# Fitting an antibody Fv to an acidic site on a Deinococcus hydrolase

The site on diadenosine hexaphosphate hydrolase from Deinococcus posed a mixed chemical problem. A helix offered valine, cysteine and leucine side chains right beside charged ones, and the neighbouring loops were rich in carboxylates and backbone polar groups. A binder had to cover nonpolar surface without taking water away from polar groups that it could not pair.

Target sequence: MNAVLGAGGLVFSDQNQVLIVQYQDGSWTYPKGHIEEHEEMEVTACREVLEEAGVEATIERKLGVSQYVNHKGIPREIHWFVMRAASTEVQLEDTFRAGGFYEPGEALGLLNFEEDRQLLREAIGLQEA

Starting Fv: VH: EVQLVESGGGLVQPGGSLRLSCAASGYTFSGRAINWVRQAPGKGLEWVGWIEIGSGSPTYAADFKRRFTFSLDTSKSTAYLQMNSLRAEDTAVYYCAKGYIRYSGGKRIEHVWGQGTLVTVSS VL: DIQLTQSPSSLSASVGDRVTITCSASQDVQIHVNWYQQKPGKAPKVLIYFASILQSGVPSRFSGSGSGTDFTLTISSLQPEDFATYYCQQTFGPPRTFGQGTKVEIK

Backbone model:
Amino acid sequence: MNAVLGAGGLVFSDQNQVLIVQYQDGSWTYPKGHIEEHEEMEVTACREVLEEAGVEATIERKLGVSQYVNHKGIPREIHWFVMRAASTEVQLEDTFRAGGFYEPGEALGLLNFEEDRQLLREAIGLQEA
Amino acid sequence: EVQLVESGGGLVQPGGSLRLSCAASGYTFSGRAINWVRQAPGKGLEWVGWIEIGSGSPTYAADFKRRFTFSLDTSKSTAYLQMNSLRAEDTAVYYCAKGYIRYSGGKRIEHVWGQGTLVTVSS
Amino acid sequence: DIQLTQSPSSLSASVGDRVTITCSASQDVQIHVNWYQQKPGKAPKVLIYFASILQSGVPSRFSGSGSGTDFTLTISSLQPEDFATYYCQQTFGPPRTFGQGTKVEIK
């Protein structure tokens, strides 16, 4: 079974805070979603950040790919981008109970999965270079 | 169902001042920015700037920064454009515009524009 | 500031024609381009955002493509209600500049 493709973003403000969102179950994540038919993954990342968090963001670089199997046994492949937003105002999709821009150290404490923490660490290290 | 209505346009002499209003309805007045765009008669569209609703932080195109000021009254769901030291070249229809995300019936962005208010600067 | 140049400035076409309008940015704006339709005496109406995403309620004969500096709006089969002026706008960064417009007239 081929992996279902998605894209999302680690979105940074001009003050280098990172956008994270909280599901109703309390878990924290980055905005992401399915790549629509005939859609480039960069468009998906921008669209999902806008739709899920109300944030208009631009891409700085490709960060990496996450691969996992979801609770339905479906393999997923998520393409991640480092993104920048000049405005930090959010409008959260109903699936999220909280979200916004957080200091990276605080975000590392909130994120529930090691894979998501590793994405942030890699993003911060690349920004230092 | 989300609507924006501009008002406050009219005839003003060069050097004068005018305040435009952009009243929002059909939606909670929160999140995302109110954009201001103008169009001189027979000309193209020109971005004037935006104001973020939550923070009140404005961003202006360079030509307007000294003469135009954005503000908000959130209790009235209204954005304002204060124009000072008006010149003949400021004659235009002024629009406000906002994007918002609608979640019922599937996620999508909606783009709403007002119908505009005419400002005429003439001696 | 990022300048957008539309081509052509105007065109004449018949109902049923395929119409193509281009927008060229003075620097890389990625996919951050909107397309608008404007009829005389009316506010602009968004057709396309993020270069290629069709706004809800816009007929499927409209499509957008491009990334970087070169963008295209296509009307696959022109209808009587499509005679209007079309603008591109970059949303990559402020000021969110517009192209000069393309007027589509009946032949």

No affinity measurements back what follows; the structures and outcomes are all predictions. H: and L: mark the binder's heavy and light chains, numbered sequentially along each chain, and unprefixed residues belong to the target. A script chose the swaps, and each step was built on and compared with the reference, meaning the best design up to that point.

In the starting model, the light chain lay against the helix around V43 and the strand at T58 and I59. CDR-H2 met S87 and E89, while CDR-H3 reached from L50 across to E93.

## Step 1: L:R96→N

With L:R96→N in CDR-L3, the design ranked about level with the start, which remained the reference. The arginine had formed a salt bridge with E56, whereas the shorter, neutral asparagine made no lasting contact. Hydrogen bonds from H:I53 to E89 and L:H32 to A57 also disappeared, along with H:I101 packing against Q91. The salt bridge may have been worth little overall, as often happens when charges must shed water to pair.

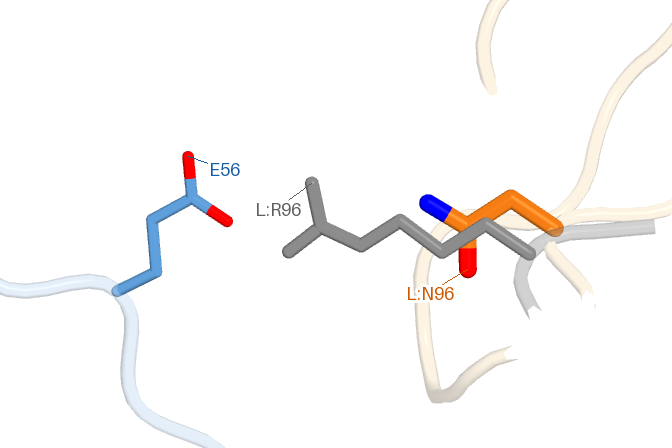
L:R96→N beside E56, with the old side chain in gray, the new one in orange and the target in blue. Throughout, dashed lines are the polar contacts of just the one model drawn; the text follows the consensus of the predictions, so the two can differ.

## Step 2: L:I31→V

The CDR-L1 swap L:I31→V ranked better and became the reference. Isoleucine had rested against V43 and C46 on the helix; valine, one carbon smaller, touched only V43. Elsewhere, H:I101 stopped packing against Q91 and H:Y103 lost its hydrogen bond to the E93 backbone. A smaller side chain may have eased the fit, but contact losses alone did not explain the gain.

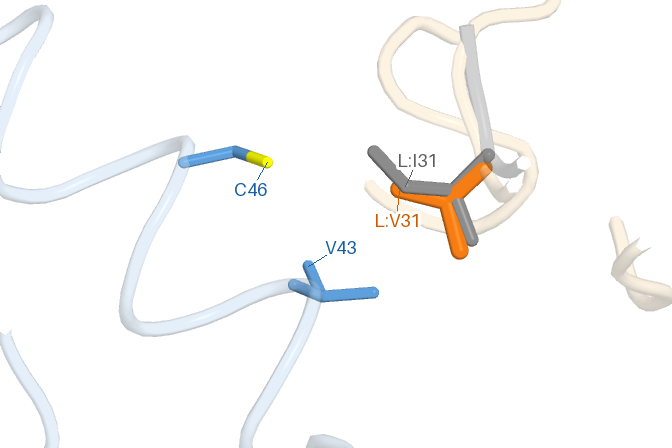
L:I31→V next to target residues V43 and C46.

## Step 3: L:F50→R

L:F50→R in CDR-L2 produced a large predicted loss and was discarded. The phenyl ring had covered C46, R47 and L50, and the variant could not be placed reliably on the target. Arginine plausibly failed to suit this spot because it brought a charge onto nonpolar surface, right beside the positive R47.

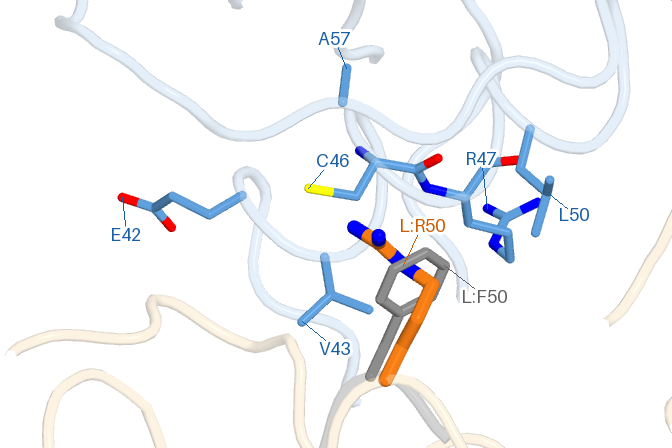
L:F50→R superimposed on the reference pose, among target residues including C46, R47 and L50.

## Step 4: H:R32→S + H:Y100→R + H:G106→M

The combination H:R32→S + H:Y100→R + H:G106→M scored below the reference and was not kept. In CDR-H1, H:R32 had packed against E56 and formed a salt bridge with it; serine hydrogen-bonded to D94 instead. In CDR-H3, H:Y100 had leaned on L50, whereas arginine bonded to the backbone of E51 and Q91. Neither residue at H:106 held a contact.

The Fv also moved, separating H:E52 from S87 and costing H:K107 its E48 salt bridge and E51 packing. The new hydrogen bonds apparently did not repay these losses, though no single swap could be blamed.

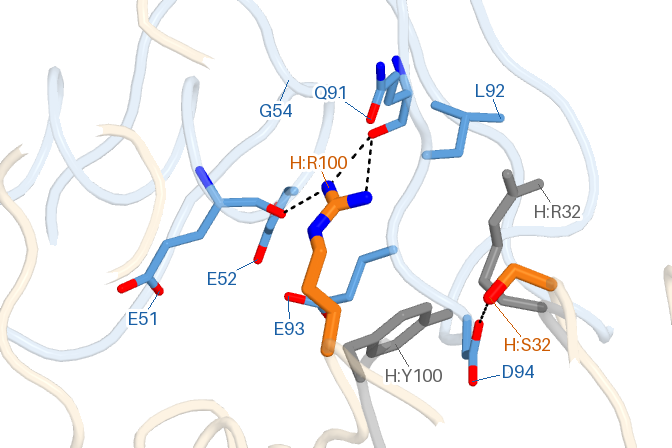
H:Y100→R + H:R32→S near E51, Q91 and D94, with the old binder superimposed on the new pose.

## Step 5: L:R96→K

L:R96→K ranked far worse, so arginine stayed. Lysine preserved the salt bridge with E56, but CDR-H3 contacts changed: H:Y100 gained a hydrogen bond to E56 and H:R102 settled against E51, while H:K107 lost its E48 salt bridge and its packing on E51. Since asparagine had removed the charge at little cost in step 1, a need for arginine could not be the reason. The size of this loss remained unexplained.

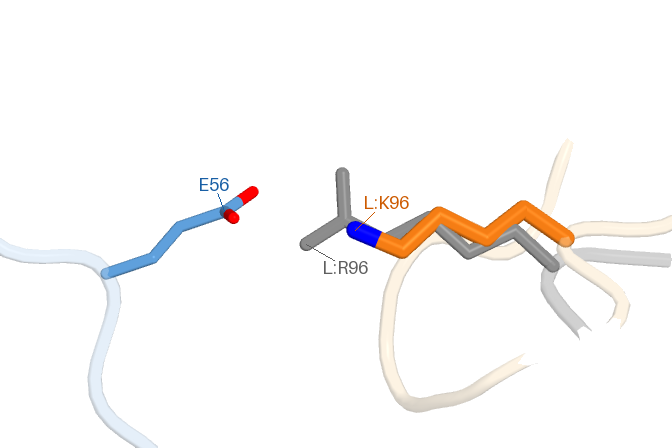
L:R96→K alongside target residue E56.

## Step 6: H:G31→P + H:G54→A + L:F92→D

For H:G31→P + H:G54→A + L:F92→D, the predicted effect was strongly negative, and the reference stood. H:G31 had grazed E89 and Q91, the H:G54 backbone had hydrogen-bonded to E89, and L:F92 in CDR-L3 had lain against T58. No dependable model of the new complex emerged. Replacing the glycines could have restricted the shapes of CDR-H1 and CDR-H2, while aspartate traded a ring for negative charge facing an acidic site. Any of these might have been responsible.

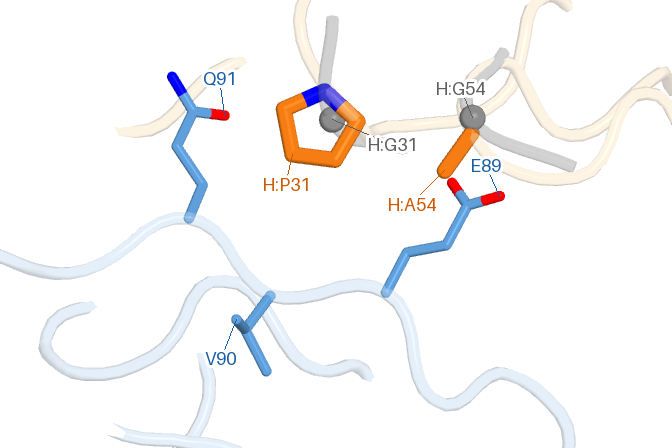
H:G31→P + H:G54→A overlaid on the reference pose beside E89, V90 and Q91.

## Step 7: H:S30→Y + H:G31→F + L:F50→L

Together, H:S30→Y + H:G31→F + L:F50→L were expected to reduce affinity sharply, and they were dropped. The variant's position on the target was uncertain. Both small CDR-H1 residues had only brushed the loop around Q91, so aromatic replacements may have crowded it. Leucine also offered less surface than phenylalanine for covering C46, R47 and L50, but this step could not separate the effects.

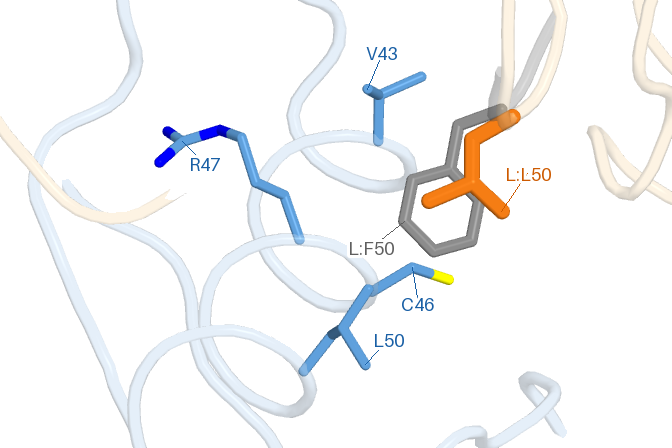
L:F50→L placed on the reference pose with V43, C46, R47 and L50.

## Step 8: H:E52→R

H:E52→R in CDR-H2 scored far below the reference and was rejected. The glutamate had hydrogen-bonded to S87 while sitting near the like-charged E89, so charge reversal looked attractive on paper. Yet arginine found no stable partner, the Fv shifted, and the H:S55 backbone lost its hydrogen bond to E89. In this background, the longer side chain seemed to unseat the loop.

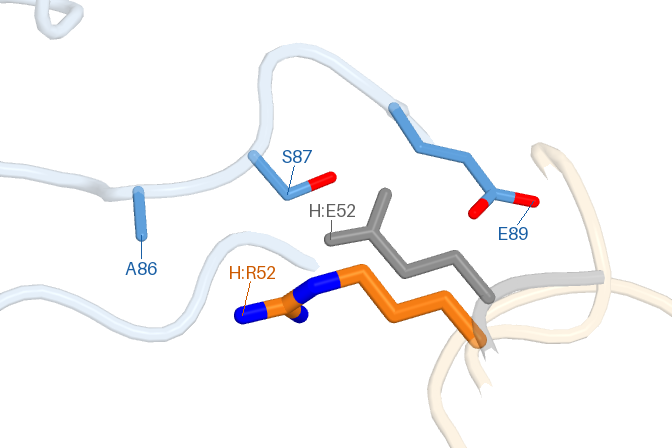
H:E52→R near target residues A86, S87 and E89.

## Step 9: H:Y103→R

H:Y103→R in CDR-H3 gave a predicted gain and was carried forward. Although the tyrosine had engaged the target in the starting model, it had no persistent contact in the current reference. Arginine merely skimmed Q91. Longer-range attraction to the acidic loop was a reasonable guess, since direct contacts explained little.

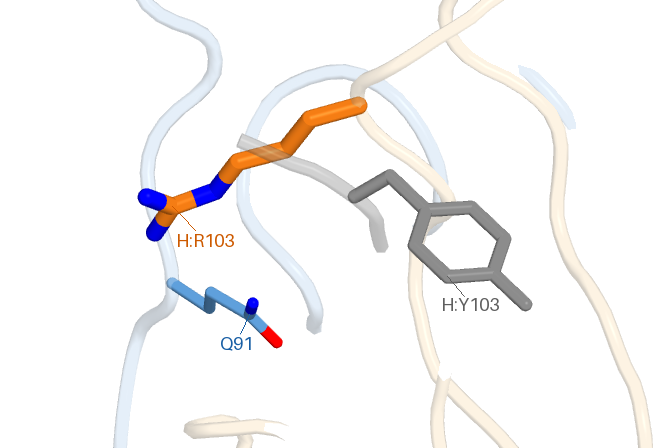
H:Y103→R with target residue Q91.

## Step 10: H:I109→F + L:V31→Y + L:F50→W

The set H:I109→F + L:V31→Y + L:F50→W ranked far worse and was left behind. Phenylalanine at H:109 in CDR-H3 still met L50 and E51, and tryptophan still covered C46, R47 and L50. Tyrosine extended beyond V43 to E40 and E42, while L:I53 lost contact with R47. Enlarging all these side chains against one helix may have spoiled the fit, even though they reached more of the target.

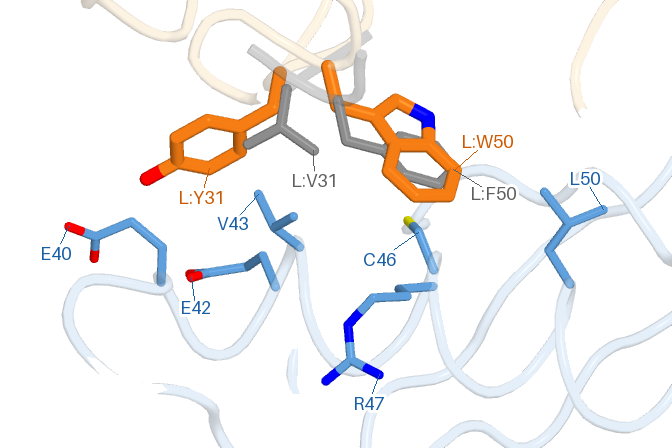
L:F50→W + L:V31→Y with E40, E42, V43, C46, R47 and L50.

## Step 11: H:G31→A + H:S104→R + L:V31→I

H:G31→A + H:S104→R + L:V31→I left the ranking essentially unchanged and was not adopted. Alanine packed against Q91, where glycine had only grazed E89. Isoleucine regained C46 alongside V43, and H:104 had no steady partner before or after. The extra packing brought no net benefit, although undoing step 2 might have masked a gain from the other swaps.

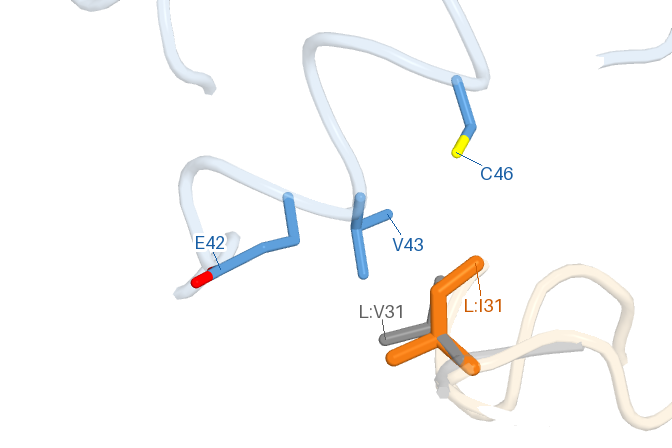
L:V31→I beside target residues E42, V43 and C46.

## Step 12: H:S30→K + L:F50→L + L:R96→N

The predicted effect of H:S30→K + L:F50→L + L:R96→N was roughly neutral, and the reference was retained. Lysine just reached Q91, which serine had not. Leucine kept C46 and R47 but let go of L50, and asparagine again gave up the E56 salt bridge. Leucine at L:50 was therefore tolerable in this company, hinting that the CDR-H1 aromatics had contributed to the loss in step 7, though the backgrounds differed.

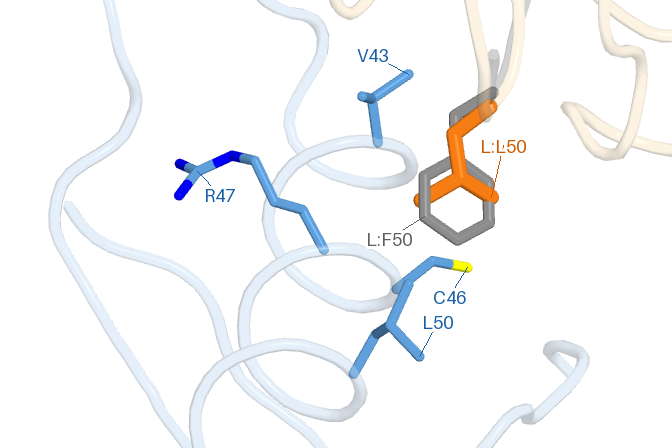
L:F50→L among target residues V43, C46, R47 and L50.

## Step 13: H:E52→R

H:E52→R, now made on the reference carrying H:R103, scored about even and was not kept. Here glutamate had only a marginal contact with S87, and arginine packed against that serine. Unlike in step 8, there was no S87 hydrogen bond to lose, which may be why the same swap cost so much less.

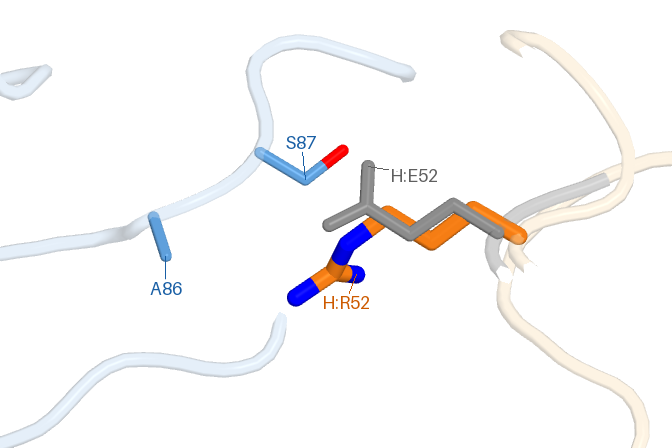
H:E52→R next to target residues A86 and S87.

## Step 14: H:E52→R + H:G99→L + H:R108→K

H:E52→R + H:G99→L + H:R108→K was expected to enhance affinity and became the reference. H:R52 again rested on S87. In CDR-H3, neither H:G99 nor H:R108 had held a contact, but leucine now packed against L50, and lysine lay along E93 and formed a salt bridge with it. H:I101 gained L50 packing and a backbone hydrogen bond to Q91, while H:R103 paired backbone to backbone with D94.

Because H:E52→R alone had been neutral on this reference, the gain probably involved one or both CDR-H3 swaps, perhaps through better seating of the whole loop. Neither was tested separately.

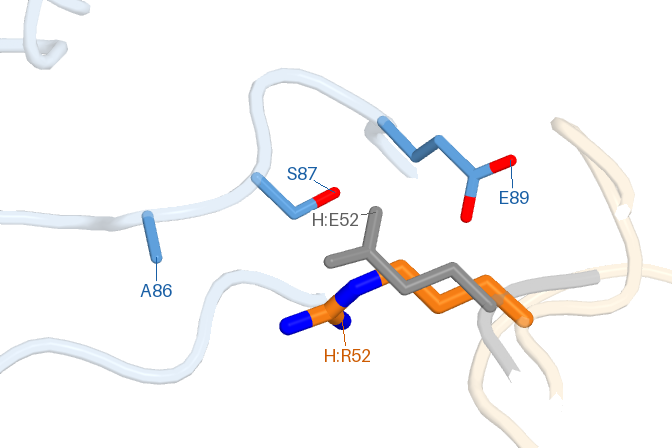
H:E52→R shown with A86, S87 and E89.

## Step 15: H:I53→E + H:R103→W + H:I109→P

With H:I53→E + H:R103→W + H:I109→P came a large predicted loss, and the swaps were discarded. The variant had no trustworthy bound pose, leaving only the old contacts as clues. H:I53 had lightly touched E89, which glutamate could repel. H:R103 had hydrogen-bonded to the L92 and D94 backbones and packed against D94, a polar setting that may have suited tryptophan poorly. Proline could have bent CDR-H3 where H:I109 had covered L50 and E51. Their individual shares were unknown.

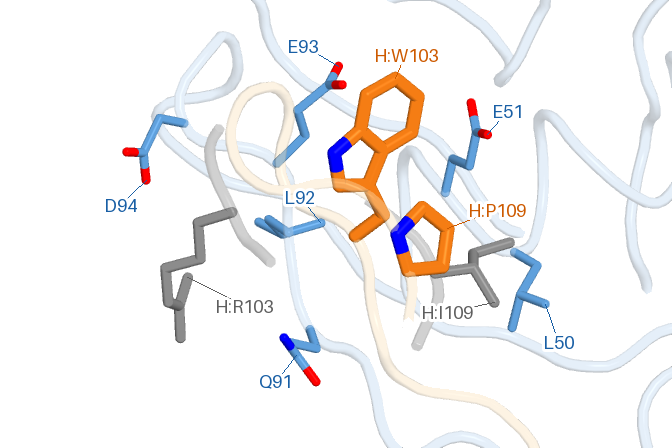
H:R103→W + H:I109→P overlaid on the reference pose near L50, E51, L92 and D94.

## The resulting design

The step 14 design was the best overall, ranking far better than the start, with a confidently predicted interface. It carried L:I31→V + H:Y103→R + H:E52→R + H:G99→L + H:R108→K.

Final Fv: VH: EVQLVESGGGLVQPGGSLRLSCAASGYTFSGRAINWVRQAPGKGLEWVGWIRIGSGSPTYAADFKRRFTFSLDTSKSTAYLQMNSLRAEDTAVYYCAKLYIRRSGGKKIEHVWGQGTLVTVSS VL: DIQLTQSPSSLSASVGDRVTITCSASQDVQVHVNWYQQKPGKAPKVLIYFASILQSGVPSRFSGSGSGTDFTLTISSLQPEDFATYYCQQTFGPPRTFGQGTKVEIK

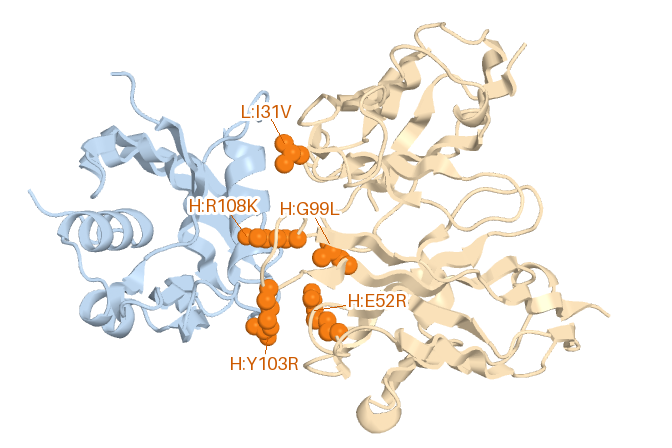
The whole final complex, with the target in pale blue, the binder in pale orange and side chains changed from the start as orange spheres.

## What this target wanted from a binder

On the helix, the predictions favored nonpolar side chains of measured size: valine at L:31 against V43, phenylalanine at L:50 over C46, R47 and L50, and isoleucine at L:53 beside them. The aliphatic H:L99, H:I101 and H:I109 gathered around L50. Along the strand, L:H32 and L:F92 covered T58, and L:Q30 bonded to the I59 backbone.

At the acidic loops, they favored basic CDR-H3 residues, with H:R103 at D94 and H:K108 at E93, supported by hydrogen bonds involving backbone atoms: H:R32 to G54, H:G54 to E89 and H:I101 to Q91. Positive charge alone was no guarantee. Arginine at H:52 depended on its background, and the L:R96 salt bridge to E56 appeared dispensable even though lysine there fared badly.

The predictions argued most directly against arginine at L:50 and lysine at L:96. Combined swaps gave less specific warnings against several larger aromatics on the helix, bulky rings in CDR-H1, prolines in contacting loops and new carboxylates facing this already acidic surface.